User: The target is bacterial dihydrofolate reductase: MEIIIIAAIARNRIIGRDGKMPWHIPEELRLFKKTTMGHPLIMGRKTFESFPGPLPGRRHIVLSRNPDYMPRGGEYAASLAAALDLCEEGEKAFIIGGSQIFKQGLAVATGMILTLIHRDAEGDVTFPEFSEQEFIETGRKAYPDCSEPFTVITYRRNTARVET

The starting antibody Fv, with heavy (HC) and light (LC) chains each numbered sequentially, is: VH: QVQLKQSGPGLVQPSQSLSITCTVSGFSLTKYGVHWVRQSPGKGLEWLGVIYKGGKTYYNTPFTSRLSINKDNSKSQVFFKMNSLQSNDTAIYYCARRGDGGGWIFAYWGQGTLVTVSA VL: DILLTQSPVILSVSPGERVSFSCRASQSLDFVVHWYQQRTNGSPRLLIKYADELLDGIPSRFSGSGSGTDFTLSINSVESEDIADYYCQQTYPELPTFGAGTKLELK

A model of the two together, with the target as the first chain:
């Protein structure tokens, strides 16, 4: 099973402000939708509640420590391990945030798709640091002609010494 | 080749329980969940529930009080049980597995088990 | 609650004709609609996923189209083996639901 972190990050690593993304880039949202369609999305409660409604065609697996939490249009999981148990072989499990869920995801992710927005943003939530020894860049594509320019960078977990 | 084979037809009296065994081959129950769908003259195709690869279950709301799905990974078997059957539960019951690529879209189906609830 | 309305209930055609099956949703599904074929005494067979993606092994005479609330399955030249019931399915937002079906029969 592929476990993919997918996120949009500003140049200064900001991903959020007051529980919301501090930008609106329709072209990036369409690319996110294309990339994730048909696959389960794993997220924290705050990220799920930031959506105006469930995203079409994708299961929403929502992490909360509150066992009474009932995500409308989603599936509850108590932990990232439990959320991954709801995903199957032949699926890509996309980890879509927020910051705490990304941090946990870095330990298990098989790859990442990071969209770099070419400016600083104001905000209070950052994408966690990760090791270039653990994740190898496998591709890069610039989108200079959008509402805001951005670059999509793809990573694979370094498996050269996976058993070591 | 992915296959799902179901136990044979059932005649069930009102208020009794239905049990169906789905035996799978060509994939592992530790890697895929198994879904259940029924087809009745009155309501057509209805999704009933799923047992996930990890053993957790999720049931469609009308069935949560009377549906129980279990499995034995080593025997490649899924066990469907529904209690308190009534005449409108007469249907063909299917076990199914989703296809690759994501979503609850069923590429592989059992042959179906006709269940008749006598009057 | 997402309602899928299939029309017509029955399509009667001659071999070689083009036929189209309609599926209308009670709210926008974007492109998240799937199509199944069920022959007499058979199990459902997945034909098309996500409105227009033809599964491997399905004849190219089948195609799908649509988005939003209106979806179409088409057979560009009906063959006798295509006589079956056809169902649309949605998987948005969380629980799958199915249309009531359209029966394809020979004139």
């Amino acid at each position: 099973m592929e476990i993919i972190i997918i996120a949009a990050i500003a140049r200064n690593r900001i991903i959020g402000r007051d529980g919301k993304m501090p930008w609106h880039i329709p072209e990036e949202l369409r690319l996110f939708k294309k990339t994730t369609m048909g696959h389960p999305l794993i997220m924290g409660r705050k990220t799920f509640e930031s959506f105006p409604g469930p995203l079409p065609g994708r299961r929403h697996i929502v992490l909360s420590r509150n066992p009474d939490y009932m995500p409308r249009g989603g599936e509850y999981a108590a932990s990232l391990a439990a959320a991954l148990d709801l995903c199957e072989e032949g699926e890509k499990a996309f980890i879509i945030g927020g910051s705490q869920i990304f941090k946990q995801g870095l330990a298990v992710a098989t790859g990442m798709i990071l969209t770099l927005i070419h400016r600083d943003a104001e905000g209070d939530v950052t994408f966690p640091e990760f090791s270039e020894q653990e994740f190898i860049e496998t591709g890069r594509k610039a989108y200079p002609d959008c509402s805001e320019p951005f670059t999509v960078i793809t990573y694979r977990r370094n498996t050269a010494r996976v058993e070591t | 080749q992915v296959q799902l084979k179901q136990s044979g037809p059932g005649l069930v009296q009102p208020s009794q329980s239905l049990s169906i065994t789905c035996t799978v081959s060509g994939f592992s129950l530790t890697k895929y969940g198994v879904h259940w769908v029924r087809q009745s003259p009155g309501k057509g195709l209805e999704w009933l529930g799923v047992i996930y690869k990890g053993g957790k279950t999720y049931y469609n709301t009308p069935f949560t009080s009377r549906l129980s799905i279990n499995k034995d990974n080593s025997k490649s078997q899924v066990f469907f049980k529904m209690n308190s059957l009534q005449s409108n539960d007469t249907a063909i019951y299917y076990c199914a597995r989703r296809g690759d690529g994501g979503g609850w879209i069923f590429a592989y189906w059992g042959q179906g088990t006709l269940v008749t609830v006598s009057a | 609650d997402i309602l899928l309305t299939q029309s017509p209930v029955i399509l009667s055609v001659s071999p070689g004709e083009r036929v189209s099956f309609s599926c209308r949703a009670s709210q926008s599904l974007d492109f998240v609609v799937h199509w199944y074929q069920q022959r007499t005494n058979g199990s459902p067979r997945l034909l098309i996923k996500y409105a227009d993606e033809l599964l491997d092994g399905i004849p190219s005479r089948f195609s799908g189209s649509g988005s939003g609330t209106d979806f179409t399955l088409s057979i560009n030249s009906v063959e006798s083996e295509d006589i079956a019931d056809y169902y649309c399915q949605q998987t948005y937002p969380e629980l799958p639901t199915f249309g009531a079906g359209t029966k394809l029969e020979l004139k």

Advisor: All structures and outcomes here are computed predictions, and none has been checked by experiment.

User: In the CDR3 loops, HC Gly102 grazes target Gly38, His39, Gly90 and Glu91, LC Pro93 rests on target Pro54, and LC Glu94 has no stable contact. Is HC Gly102Tyr/LC Pro93Met/LC Glu94Asp likely to harm binding?

Advisor: Yes, it is likely very harmful. The mutant has no reliable modelled pose, so its contacts are unknown. Tyrosine may crowd the space around HC Gly102, but the three effects cannot be separated.

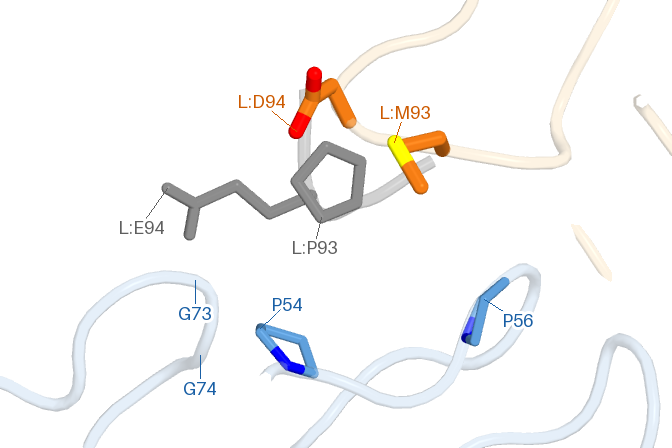
LC Pro93Met/Glu94Asp near target Pro54, Pro56, Gly73 and Gly74, with old side chains gray, new ones orange and target residues blue. Here and below, any dashes link polar atoms that lie close in one sampled model; some don't hold up in repeat predictions, and the text doesn't count them.

User: LC Tyr50, in CDR-L2, brushes target Met37, Gly38 and Gly57. Does LC Tyr50Ile retain, exceed or fall short of the parent sequence's binding?

Advisor: It is predicted to fall short. Isoleucine skims only target Met37, and LC Val32 loses its packing against target Pro56. The broad ring probably helps seat neighboring residues despite its light contact.

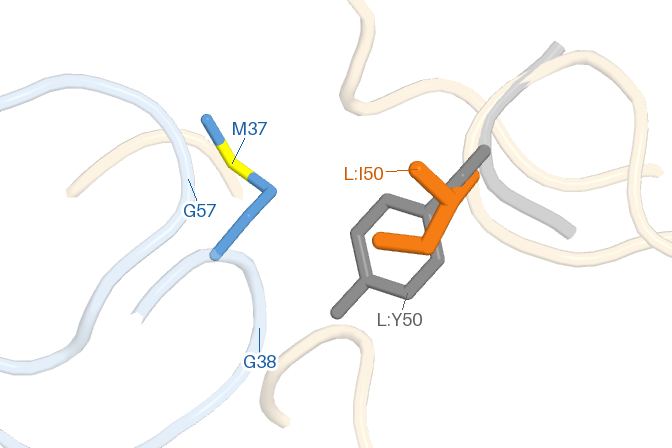
LC Tyr50Ile with target Met37, Gly38 and Gly57.

User: LC Tyr92, in CDR-L3, lies against target Pro56 and hydrogen-bonds to the backbone of target Pro54. How does LC Tyr92Arg change affinity?

Advisor: It probably lowers it. Arginine loses both interactions and merely grazes target Gly57. Aromatic rings stack well on proline, and a flexible, charged chain seems a poor substitute.

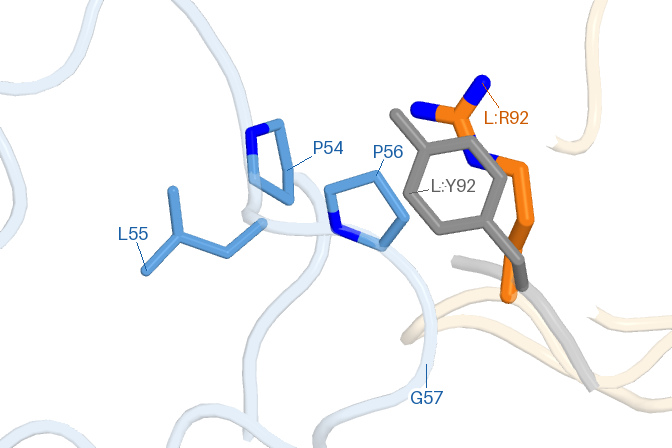
LC Tyr92Arg beside target Pro54, Pro56 and Gly57.

User: HC Tyr32, in CDR-H1, packs against Glu88 and Glu89 in a target loop. Does the HC Tyr32Arg mutant lose affinity?

Advisor: No, it is predicted to gain a great deal. Arginine packs against target Glu89 and hydrogen-bonds to its backbone. HC Lys53 also reaches target Glu88, although LC Asp30 and Val32 slip off target Pro56. A positive hydrogen-bond donor probably suits this acidic loop better than a neutral ring. This mutant becomes the parent sequence.

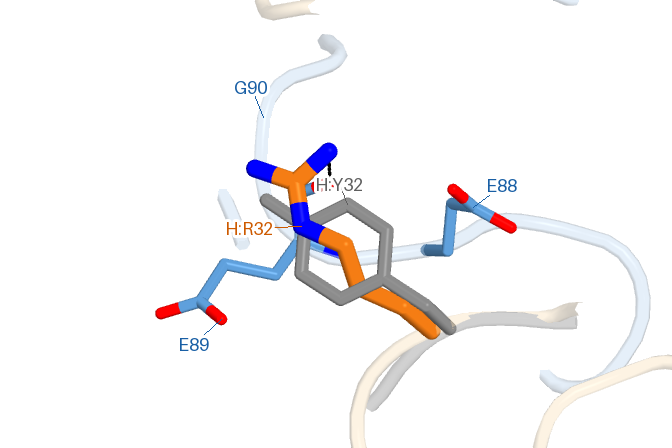
HC Tyr32Arg with target Glu88, Glu89 and Gly90.

User: HC Asp100, in CDR-H3, only just meets target Gly90. What happens to affinity when HC Asp100Leu is introduced?

Advisor: Predicted affinity falls sharply. Leucine packs against target Gly90, but HC Arg32 trades its hold on target Glu89 for packing on Glu88, and HC Arg98 ends up near the like-charged target Arg59. A bulkier, nonpolar side chain here seems to unsettle the surrounding polar network.

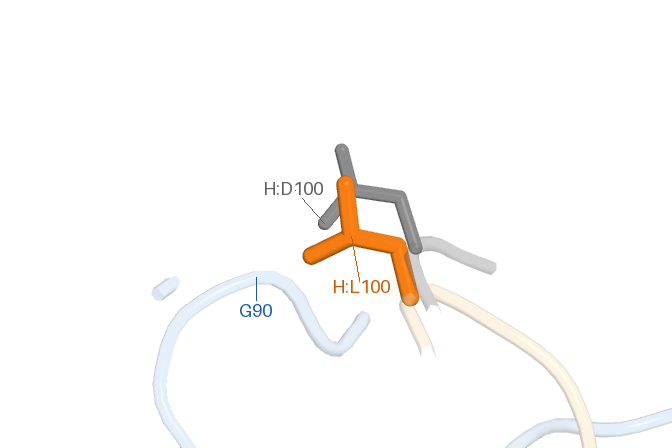
HC Asp100Leu beside target Gly90.

User: HC Gly54, in CDR-H2, sits lightly against Asp85 in a target helix. Tighter or looser binding after HC Gly54Ile?

Advisor: Neither, really, in the model. Isoleucine packs against target Asp85 and Leu86, but HC Tyr52 loses its contact with that leucine and its hydrogen bond to target Glu75. Gains and losses may cancel, and the parent sequence stays.

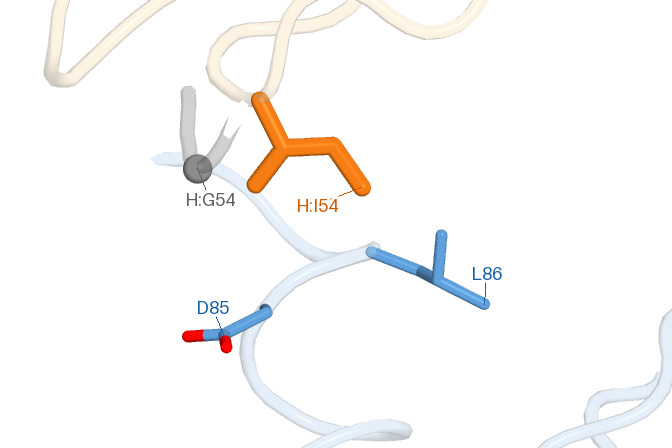
HC Gly54Ile with target Asp85 and Leu86.

User: HC Arg32 holds target Glu89, the HC Gly33 backbone hydrogen-bonds to target Glu88, and HC Gly54 brushes target Asp85. Is HC Arg32Lys/Gly33Arg/Gly54Lys likely to be harmful?

Advisor: Yes, the predicted harm is large. HC Arg33 forms salt bridges with target Glu88 and Glu91, and HC Lys54 forms one with target Asp85. However, HC Arg33 also approaches the positive target Arg59, HC Lys32 keeps the backbone bond without the packing, and HC Gly101 loses its backbone bond to target Gly90. Crowding and repulsion may outweigh the new ion pairs, though no single mutation can be blamed.

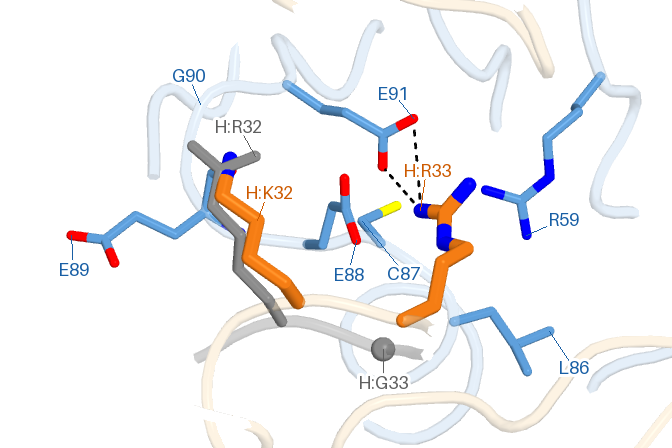
HC Arg32Lys/Gly33Arg with target Arg59, Glu88, Glu89 and Glu91.

User: HC Trp104, in CDR-H3, leans on target Arg59. Does HC Trp104Gln retain, exceed or fall short of the parent sequence's binding?

Advisor: It is predicted to fall far short. Glutamine still packs against target Arg59, and HC Tyr52 gains a hydrogen bond there, so the contacts do not readily explain the drop. In this setting, the indole may offer a cation–π interaction or loop support that an amide cannot.

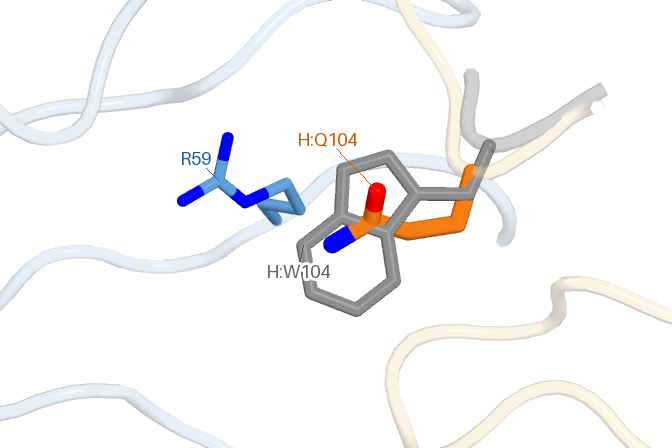
HC Trp104Gln against target Arg59.

User: HC Gly101 bonds backbone to backbone with target Gly90, HC Gly102 skims target Gly38 and His39, and LC Tyr92 rests on target Pro56. How does HC Gly101Thr/HC Gly102Leu/LC Tyr92Phe change affinity?

Advisor: It probably lowers it greatly. Leucine packs against target Gly38 and His39, but threonine loses the backbone bond, phenylalanine leaves target Pro56, and HC Arg32 releases target Glu89. CDR-H3 may need its glycines to approach closely, although the missing tyrosine hydroxyl could matter too.

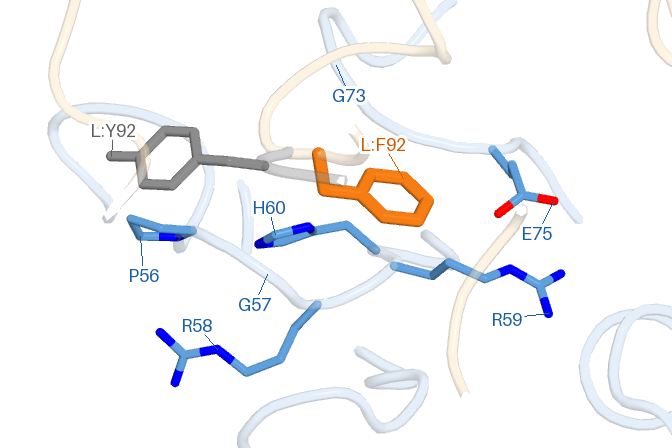
LC Tyr92Phe near target Pro56, Gly57 and Arg58.

User: HC Arg98, in CDR-H3, forms salt bridges with target Glu88 and Glu91, while LC Glu94 and Pro96 have no lasting target contact. Does HC Arg98Leu/LC Glu94Asn/LC Pro96Leu lose affinity?

Advisor: Yes, the predicted loss is large. HC Leu98 still packs against target Glu88, but both salt bridges vanish. LC Asn94 grazes target Gly73, and LC Leu96 makes no stable contact. Removing the charge that pairs with two carboxylates is a plausible cause, though it is not isolated here.

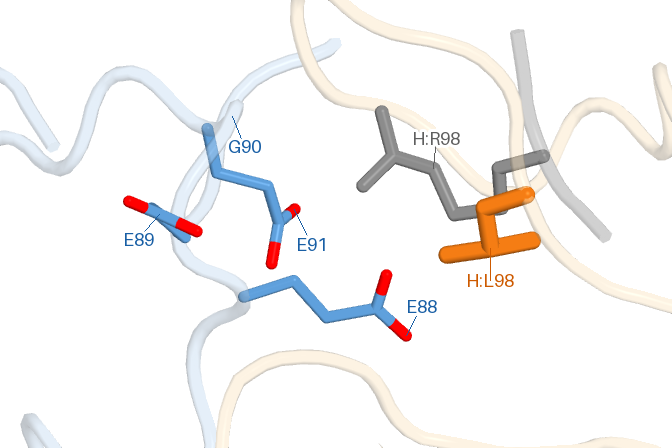
HC Arg98Leu with target Glu88 and Glu91.

User: HC Arg98 packs against those two glutamates as well as pairing with them. What happens to affinity with HC Arg98Lys?

Advisor: Predicted affinity falls. Lysine keeps the packing and both salt bridges, so the contacts show no obvious cause. Arginine's broad guanidinium group may span two carboxylates with better geometry than a single amino group.

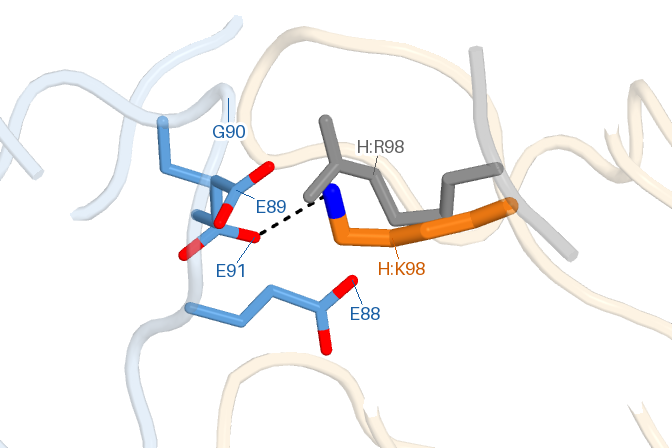
HC Arg98Lys with target Glu88 and Glu91.

User: HC Gly33 binds target Glu88 through its backbone, HC Trp104 contacts target Arg59, and LC Pro93 contacts target Pro54. Tighter or looser after HC Gly33Ser/HC Trp104Gln/LC Pro93Gly?

Advisor: Neither, by prediction, so the parent sequence stays. Serine adds a side-chain hydrogen bond to target Glu88, the other two positions lose their contacts, and LC Tyr92 gains a backbone bond to target Gly57. Since HC Trp104Gln alone is so costly, one or both accompanying mutations apparently compensate.

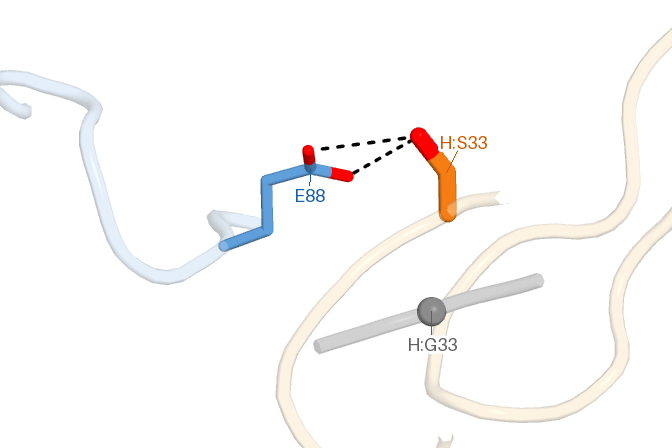
HC Gly33Ser beside target Glu88.

User: HC Lys53, in CDR-H2, lies along target Asp85, Cys87 and Glu88 and hydrogen-bonds to the Cys87 backbone. Is HC Lys53Ala likely to be harmful?

Advisor: Yes, likely harmful. Alanine keeps only a faint contact with target Glu88. Lysine probably supplies both the reach and the positive, hydrogen-bonding tip that suit this acidic helix end.

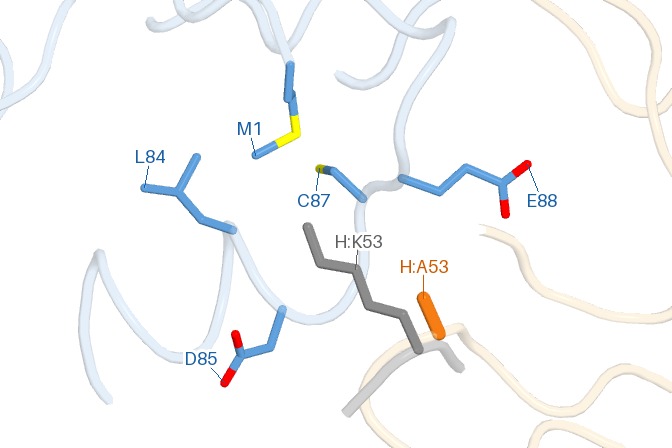
HC Lys53Ala with target Asp85, Cys87 and Glu88.

User: HC Lys53 has those same contacts, HC Gly102 brushes target Gly38 and His39, and HC Gly103 bonds backbone to backbone with target Gly38. Does HC Lys53Ile/Gly102Gln/Gly103Arg retain, exceed or fall short of the parent sequence's binding?

Advisor: It is predicted to fall far short, and the pose shifts. Isoleucine keeps only the packing against target Glu88, glutamine grazes target Gly38, and arginine gives up the backbone bond and lies against target Arg59. HC Tyr52 and Trp104 also lose contacts. Added bulk in CDR-H3 may displace the antibody, compounding the loss of lysine.

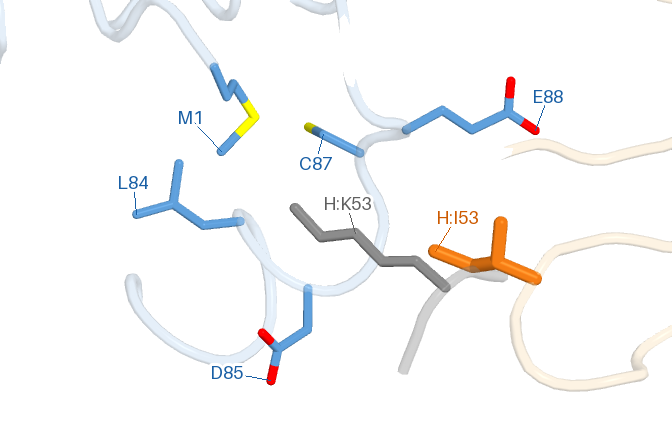
HC Lys53Ile with target Asp85, Cys87 and Glu88.

User: HC Tyr58, in CDR-H2, just reaches Glu75 on a target strand, while HC Ala107 and LC Glu94 make no stable target contact. How does HC Tyr58Arg/HC Ala107Glu/LC Glu94Asn change affinity?

Advisor: It probably raises it. Arginine packs against target Glu75 and forms a salt bridge with it, while the other two positions still lack stable contacts. The ion pair is the most visible explanation, but indirect help from the others cannot be excluded. All three mutations join the parent sequence.

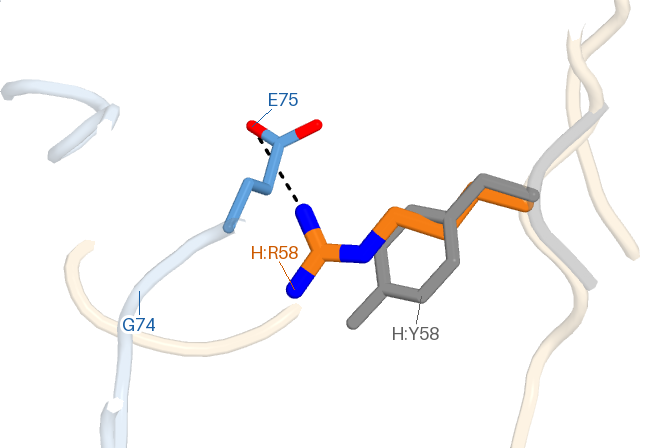
HC Tyr58Arg with target Gly74 and Glu75.

User: HC Asp100 still grazes target Gly90. Does the HC Asp100Asn mutant lose affinity?

Advisor: No, predicted affinity is preserved, and the parent sequence keeps aspartate. Asparagine makes the same light contact. Together with the leucine result, this suggests that a compact polar side chain matters more here than negative charge.

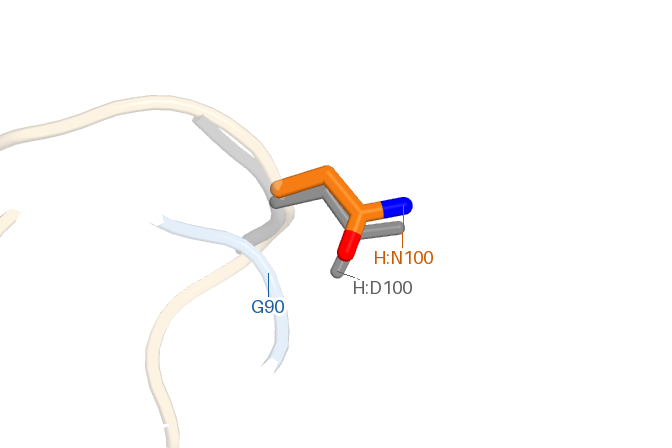
HC Asp100Asn beside target Gly90.

User: LC Pro93 rests against target Pro54. What happens to affinity when LC Pro93Gly is introduced alone?

Advisor: Predicted affinity rises, and this mutant becomes the parent sequence. Glycine makes no stable contact itself, but the HC Arg32 salt bridge moves from target Glu88 to Glu89, and HC Tyr52 packs against target Arg59. A more flexible CDR-L3 may let the whole antibody settle better, which could also help explain the earlier compensation for HC Trp104Gln.

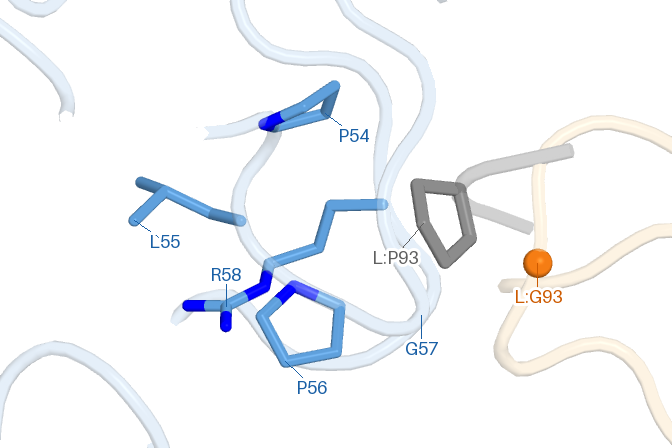
LC Pro93Gly near target Pro54, Pro56 and Gly57.

User: Which design is best overall?

Advisor: The one carrying HC Tyr32Arg/Tyr58Arg/Ala107Glu and LC Pro93Gly/Glu94Asn. It is predicted to bind far better than the starting antibody, with a confidently modelled interface.

Its sequence is: VH: QVQLKQSGPGLVQPSQSLSITCTVSGFSLTKRGVHWVRQSPGKGLEWLGVIYKGGKTRYNTPFTSRLSINKDNSKSQVFFKMNSLQSNDTAIYYCARRGDGGGWIFEYWGQGTLVTVSA VL: DILLTQSPVILSVSPGERVSFSCRASQSLDFVVHWYQQRTNGSPRLLIKYADELLDGIPSRFSGSGSGTDFTLSINSVESEDIADYYCQQTYGNLPTFGAGTKLELK

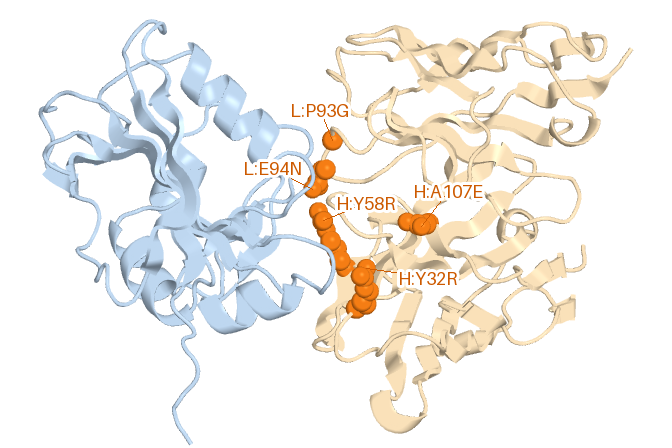
The final complex, with the target pale blue, the binder pale orange and side chains that differ from the start as orange spheres.

User: What does this target want from a binder?

Advisor: The predictions favor long, positive side chains placed against its acidic surface: HC Arg32 at target Glu89, HC Arg98 between target Glu88 and Glu91, HC Lys53 along target Asp85 and Cys87, and probably HC Arg58 at target Glu75. They favor keeping aromatic rings at HC Trp104, against target Arg59, at LC Tyr92, against target Pro56, and at LC Tyr50.

Small residues matter as well. HC Gly101 and Gly103 make backbone bonds to target Gly90 and Gly38, HC position 100 suits aspartate or asparagine, and LC position 93 does better with glycine than proline.

The predictions argue against leucine at HC position 100, replacing HC Arg98 even with lysine, and piling on positive residues where they crowd existing contacts. Every mutant that enlarges the HC Gly101 to Gly103 stretch also fares badly, although each carries other mutations.